# A nanobody against a ureidoglycine aminohydrolase cupin domain

The surface this nanobody covers is rich in acidic side chains and takes in a short helix, several strands and the C-terminal tail. It belongs to an (S)-ureidoglycine aminohydrolase cupin domain-containing protein from Micrococcales. Every structure and binding outcome described here is computed, and none is measured.

Target sequence: MSAGGESAADEAAAVTGAGGVTGMQPGSVVHARGASLSHEPVEGWQKVSGEPTTAAHELGAFAGTEFGLWEMSAGSMLDVEADEVFLVIGGTATVEFLEPELPSIDLEPGSIVRLGEGMRTRWTVTGAPLRKLYVVEGGE

Starting nanobody: QVQLQESGGGLVQAGGSLRLSCAASGSISSIRNMTWYRQAPGKQREWVATMPITSEIYYASSVEGRFTLSRDNAKNTVYLQMNSLKPEDTAVYYCNLRMHYINYWGQGTQVTVSS

Modelled complex:
Amino acid sequence: MSAGGESAADEAAAVTGAGGVTGMQPGSVVHARGASLSHEPVEGWQKVSGEPTTAAHELGAFAGTEFGLWEMSAGSMLDVEADEVFLVIGGTATVEFLEPELPSIDLEPGSIVRLGEGMRTRWTVTGAPLRKLYVVEGGE
Amino acid sequence: QVQLQESGGGLVQAGGSLRLSCAASGSISSIRNMTWYRQAPGKQREWVATMPITSEIYYASSVEGRFTLSRDNAKNTVYLQMNSLKPEDTAVYYCNLRMHYINYWGQGTQVTVSS
């Protein structure tokens, strides 16, 4: 991700530096609801209906995990999930579990969800945008 | 930190074949969602093919049947086998690796298909 000259998008995310180390340090704060995120169209295989876009912004690492913000605009998309926990910060959506097949869940602010690695899902955002804080296993 | 190294581009006559490679290095345990894109001069970037962490592979209709994705997990490398190449396939080809929520991009490799 190129950062530099677009740093105006980071005004609400006080920790995110333009091009260097971007991880949150002990004592810092990010106001997740107000952070600006850069969206891109979903991949062709993901698009189910509408013109959904997504954004992700890594905030940092802690105790062997990586965490950050993710957001999806209105529409429906397919996804293949990571092993993760997430907390919905804003918006509403439904998640269908296609493989393994499980009952669908409805998301609202405050929902905490556990996803397993490789789950195949369909996300439908009804109260856009849907924003979540994700926590996943760190890359190392 | 993950770094991607693309290779295998070049000049080929129509009907020919090329195999592109995208090798991932750095702090990864396995290849996850891997996507190839391409961009011809003056055009928007076009999705080509995606290999999610599952075994199912997706192709754009313009390349289906001609291009094949595969991977070598021991080498953290994904391959795009491009057969029956057409002049319309001429583009810079980019690999993208998504590790959960973080995207990594290669520098691109030029493929030129002469008529």
């Amino acid at each position: 991700m190129s950062a530099g000259g677009e740093s105006a998008a980071d005004e609400a995310a006080a920790v995110t530096g333009a091009g260097g180390v971007t991880g949150m340090q002990p004592g810092s704060v990010v106001h997740a609801r107000g952070a600006s995120l850069s969206h891109e169209p979903v991949e062709g295989w993901q698009k189910v209906s509408g013109e959904p876009t997504t954004a992700a912004h890594e905030l940092g690492a802690f105790a062997g995990t990586e965490f950050g913000l993710w957001e999806m605009s209105a529409g429906s998309m397919l996804d293949v999930e990571a092993d993760e926990v997430f907390l919905v910060i804003g918006g509403t959506a439904t998640v269908e579990f296609l493989e393994p097949e499980l009952p669908s869940i409805d998301l609202e602010p405050g929902s905490i969800v556990r996803l397993g690695e490789g789950m195949r899902t369909r996300w439908t955002v009804t109260g856009a945008p849907l924003r979540k804080l994700y926590v996943v296993e760190g890359g190392e | 930190q993950v770094q991607l190294q693309e290779s295998g581009g070049g000049l080929v006559q129509a009907g020919g074949s090329l195999r592109l490679s995208c090798a991932a290095s750095g702090s990864i345990s396995s290849i996850r969602n891997m996507t190839w894109y391409r961009q011809a001069p003056g055009k928007q970037r076009e999705w080509v093919a995606t290999m999610p962490i599952t075994s199912e592979i997706y192709y754009a209709s313009s390349v289906e049947g001609r291009f094949t994705l595969s991977r070598d997990n021991a080498k953290n490398t994904v391959y795009l086998q491009m057969n029956s190449l057409k002049p319309e396939d001429t583009a810079v080809y980019y690999c993208n690796l998504r590790m959960h929520y973080i995207n990594y991009w290669g520098q691109g490799t030029q493929v030129t298909v002469s008529s």

Residues are numbered sequentially along each chain, without an antibody scheme. Each mutation is made in the binder and compared with the incumbent, the best design so far.

## CDR1 and the base of CDR2

Does S30H leave the binder's predicted affinity intact? It does more than that: affinity rises sharply, and the mutant becomes the incumbent. In CDR1, S30 makes no lasting contact, whereas the longer histidine hydrogen-bonds to the target's E117 and E137. The binder's R32 also trades its salt bridge with target E117 for one with D79, and gains contacts with the V80 backbone and E81. The benefit may come from both the new reach and this rearrangement.

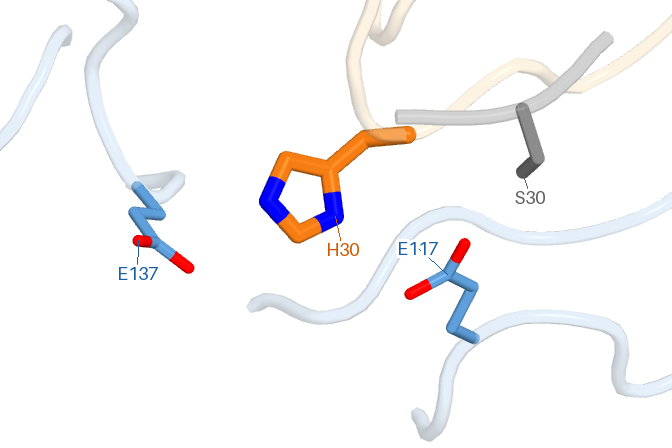
S30H beside target E117 and E137, with the old binder laid onto the new pose, the old side chain gray, the new one orange and target residues blue. Here and below, any dashes link polar atoms that lie close in one sampled model; a bond that most other predictions lack is treated as absent in the text.

Is T50R likely to strengthen binding? No, it is predicted to weaken it greatly, and the incumbent stays. T50, at the base of CDR2, rests against the target's W45. With arginine there, no reliable bound structure emerges. A positive charge might seem suited to an acidic target, but this side chain is probably too long for the space.

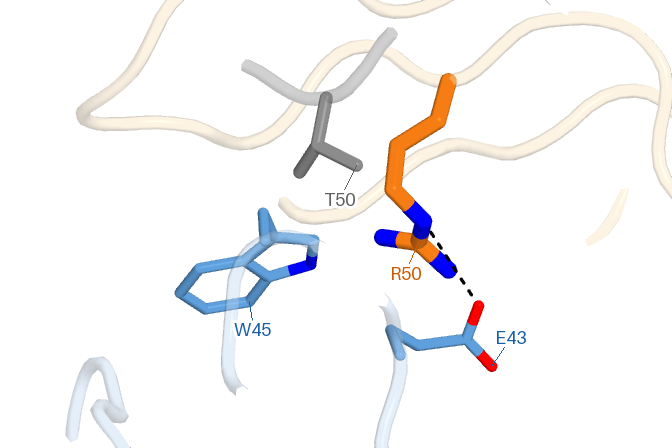
T50R with target E43 and W45.

Does the N33R mutant lose affinity for the target? No, it gains predicted affinity and takes over as incumbent. N33 in CDR1 only grazes the target's W45. Arginine lies against W45 and E43 and forms salt bridges with E43 and D79, so its length and charge both appear useful. The binder's H30 gives up its hydrogen bonds to the target's glutamates and bonds to the G138 backbone instead.

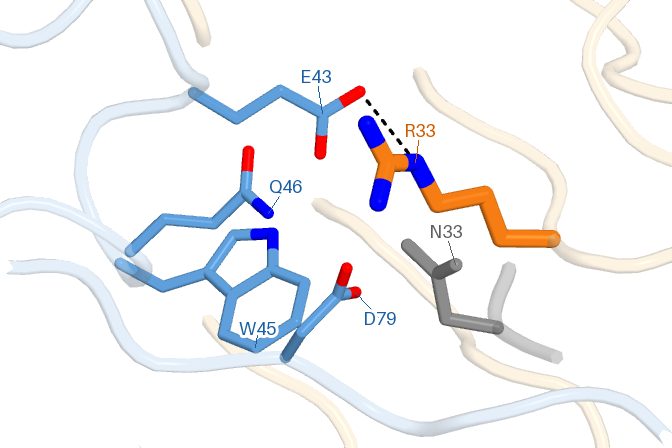
N33R with target E43, W45, Q46 and D79.

## Along CDR2

After I53Y, is the binder expected to attach better than before? No, about as before, so the mutation is not kept. I53 leans on the target's E117, while tyrosine merely brushes E117 and V80. The larger ring seems to find nothing to fill.

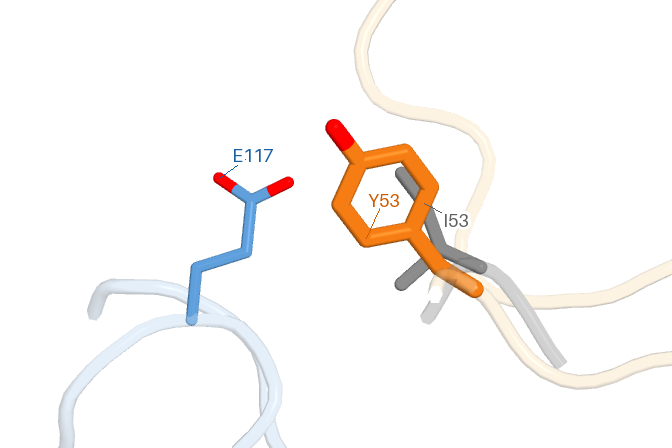
I53Y with target E117.

Does T50Y give the target a stronger partner than the incumbent? No, a much weaker one in the prediction, and it is dropped. The incumbent's T50 hydrogen-bonds to target E43 and sits against W45. The tyrosine mutant yields no trustworthy complex. Tyrosine also has a hydroxyl, but carries it on a bulky ring, which again suggests a shortage of room.

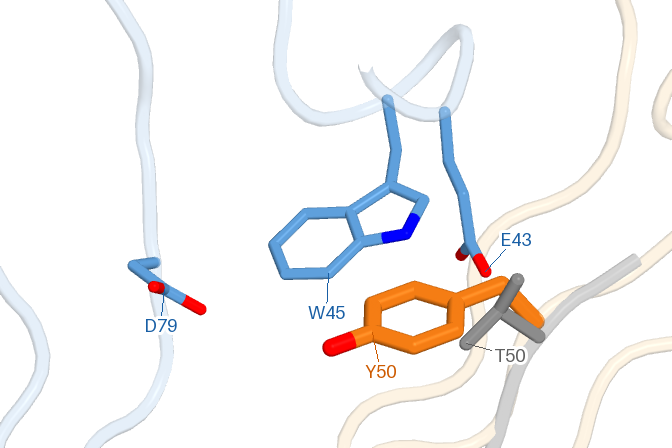
T50Y with target E43, W45 and D79, the mutant laid onto the earlier design's pose.

## Between CDR3 and CDR2

Is it fair to say that the H100N mutant outperforms the incumbent? Yes, it is predicted to bind better and becomes the new incumbent. In CDR3, histidine and asparagine both touch the target's V136 and hydrogen-bond to the E137 backbone, so the direct contacts do not explain the gain. The smaller residue may let its neighbour settle, since the binder's Y101 gains packing against target K132 and V136. The binder's R98 and N103, however, lose their bonds to target E40.

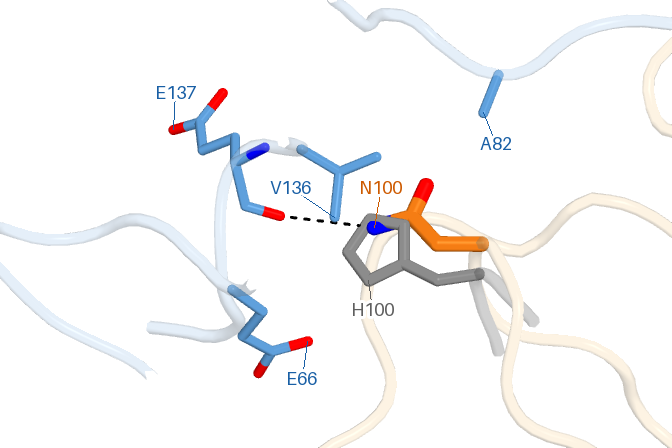
H100N with target E66, A82, V136 and E137.

Does T54N leave the modelled affinity intact? Yes, it is about unchanged, and the incumbent stays. T54 in CDR2 touches the target's G118 and hydrogen-bonds to R120, whereas asparagine bonds to the G118 backbone. The salt bridge from binder E56 to target R120 also disappears, with little apparent net cost.

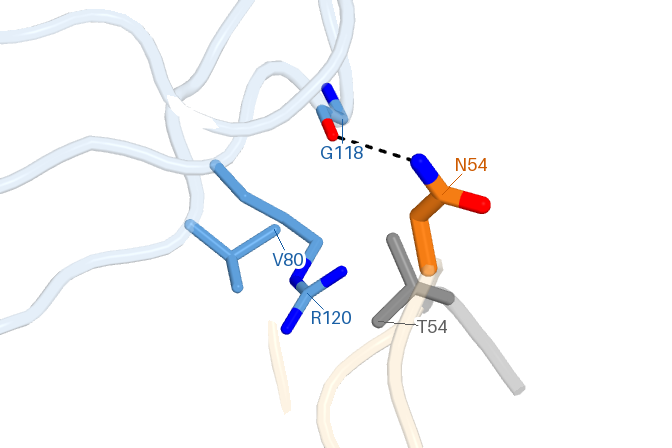
T54N with target V80, G118 and R120.

Is Y101W likely to strengthen binding? No, the prediction is far weaker binding, so the tyrosine stays. Y101 in CDR3 nestles among the target's A56, W70, E84, K132, Y134 and V136, hydrogen-bonding to E84 and K132. Tryptophan keeps only the contacts with A56, W70 and Y134, and the binder's R32 loses its salt bridge to target D79. The pocket seems to need tyrosine's shape and hydroxyl, which a larger ring cannot supply.

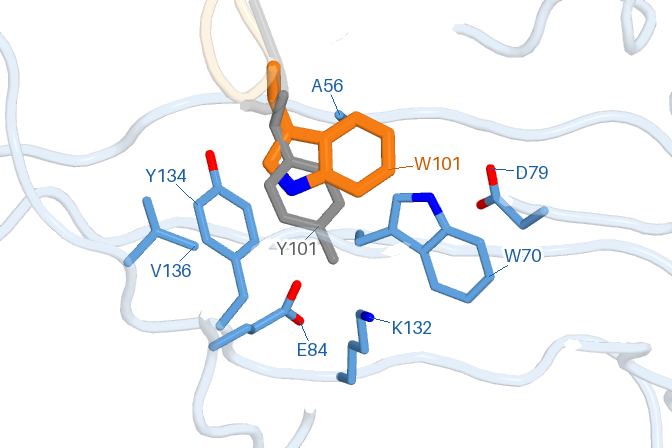
Y101W with target A56, W70, D79, E84, K132, Y134 and V136.

Does the T50M mutant lose affinity? Yes, a great deal by prediction, and it is set aside. Methionine still touches the target's W45 but lacks threonine's hydrogen bonds to E43 and W45. The binder's R33 and T35 also lose contacts with target E43. Arginine, tyrosine and methionine differ in chemistry but are all larger than threonine, so crowding of this polar network is a plausible common cause.

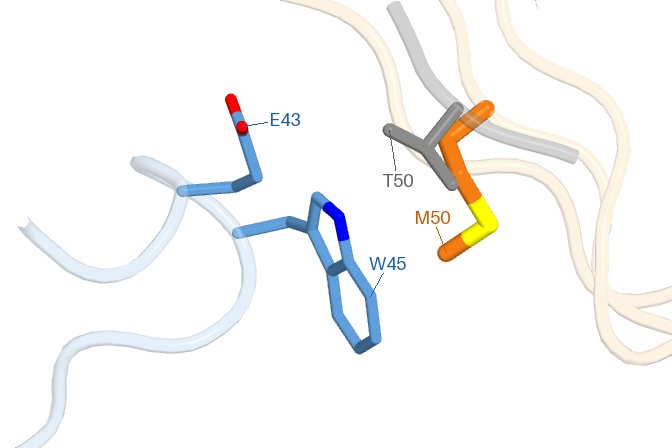
T50M with target E43 and W45.

After T54G, is the binder expected to attach better? No, much as before, and the incumbent is unchanged. Glycine gives up the contacts with target G118 and R120, while binder Y37 and P52 gain packing on target E43 and W45, respectively. Together with the asparagine result, this suggests that the threonine contributes little.

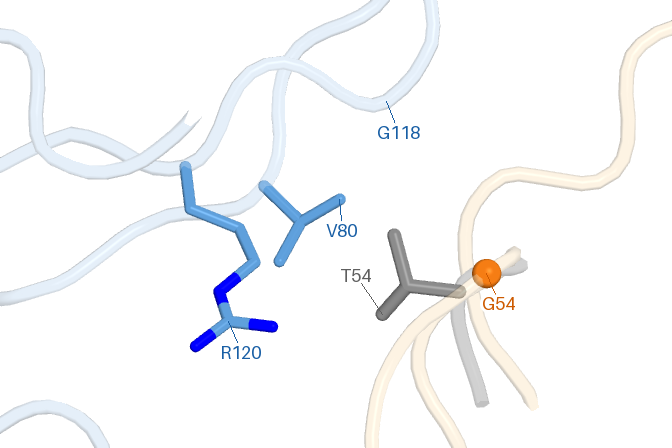
T54G with target V80, G118 and R120.

Does Y101I give the target a stronger partner? No, a weaker one as modelled, so it is not adopted. Isoleucine touches only the target's Y134 and V136, missing A56 and W70 and the hydrogen bonds to E84 and K132. Like tryptophan, it offers a nonpolar surface without the hydroxyl that this partly charged pocket appears to favor.

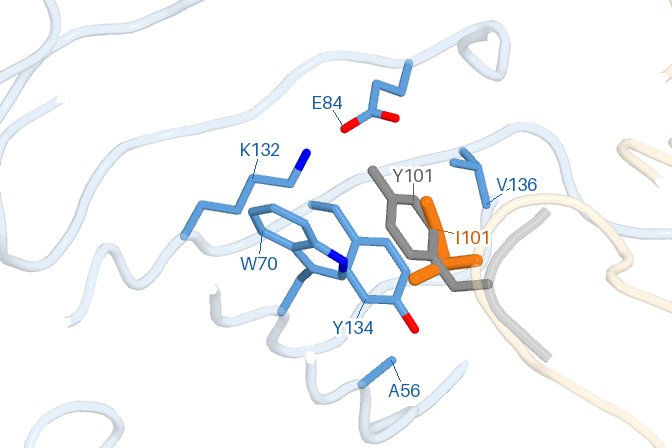
Y101I with target A56, W70, E84, K132, Y134 and V136.

## Across CDR2 and CDR1

Is it fair to say that the I53L mutant outperforms the incumbent? No, their predicted binding is on par, and isoleucine stays. In the incumbent, I53 now only skims the target's V80 and G118, while leucine rests on E117. A nonpolar side chain against a glutamate probably earns little.

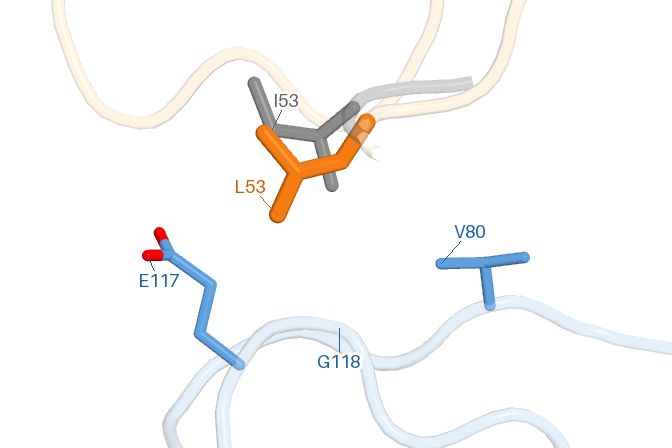
I53L with target V80, E117 and G118.

Does S55Q leave the computed affinity intact? Yes, it is about the same, and the mutation is not carried forward. Neither serine nor the longer glutamine holds a contact with the target from this CDR2 position. The binder's T50 loses its hydrogen bond to target W45 without evident penalty.

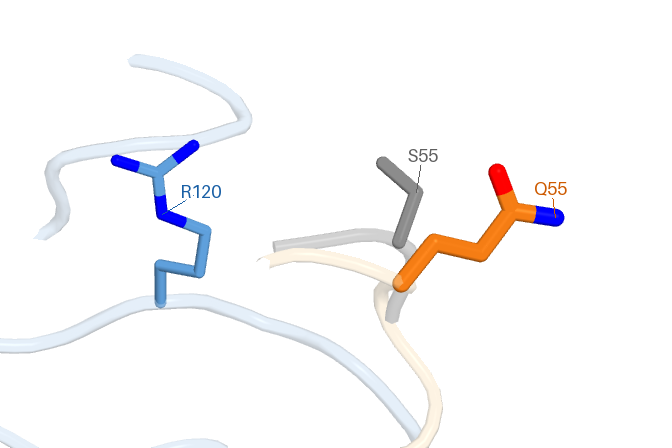
S55Q with target R120.

Is T35K likely to strengthen binding? No, it is predicted to weaken it severely, and the incumbent stays. T35 in CDR1 sits against the target's E43 and hydrogen-bonds to it. The lysine mutant gives no dependable bound arrangement. Although its charge complements glutamate, lysine is probably too long for a spot that threonine already reaches.

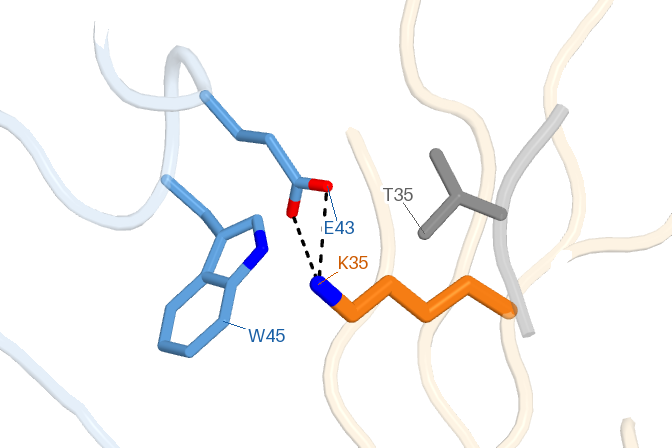
T35K with target E43 and W45.

Does the S29D mutant lose affinity? No, predicted affinity is preserved, though not improved, so serine stays. S29 in CDR1 hardly meets the target's G139 and E140, whereas aspartate hydrogen-bonds to the E140 backbone. A bond to the very end of the chain may be worth little, particularly with like charges nearby.

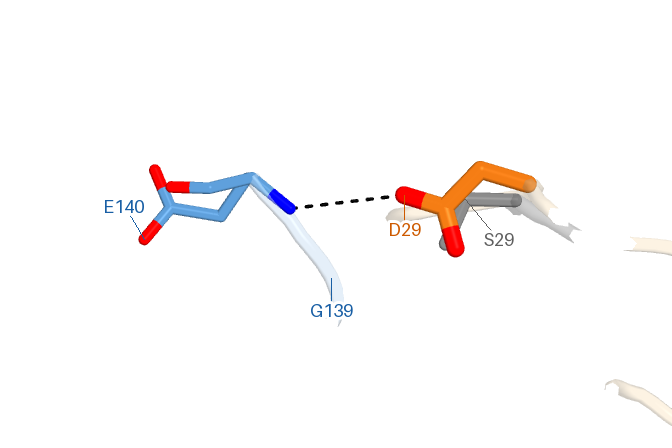
S29D with target G139 and E140.

## The whole interface

The best design carries S30H+N33R+H100N. It has a confidently modelled interface and is predicted to bind far better than the starting nanobody.

Final nanobody: QVQLQESGGGLVQAGGSLRLSCAASGSISHIRRMTWYRQAPGKQREWVATMPITSEIYYASSVEGRFTLSRDNAKNTVYLQMNSLKPEDTAVYYCNLRMNYINYWGQGTQVTVSS

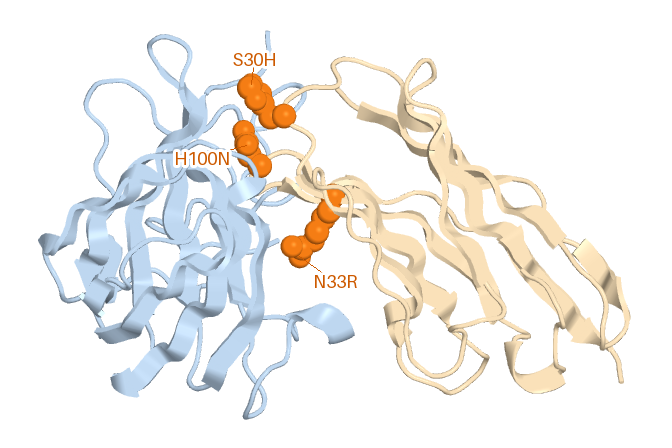
The final complex, with the target pale blue, the binder pale orange and the side chains that differ from the start as orange spheres.

The predictions favor a CDR1 that reaches the target's acidic surface. This means histidine at binder position 30, against target E137 and G138, and arginines at 32 and 33, pairing with target D79, E81 and E43. In CDR3 they favor tyrosine at 101, whose ring fills the pocket by target W70 and Y134 and whose hydroxyl can bond to E84 and K132. Beside it, asparagine at 100 is preferred to histidine.

Around target E43 and W45, the predictions favor small, hydrogen-bonding threonines at binder positions 35 and 50. The framework's Y37 and W47 and CDR2's Y58 also contact this patch, though they were not varied. Binder positions 29, 53, 54 and 55 tolerate the substitutions tried but gain nothing from them. The changes to avoid are long or bulky side chains at 35 and 50, even positively charged ones, and trading the tyrosine at 101 for a residue that lacks its shape and hydroxyl.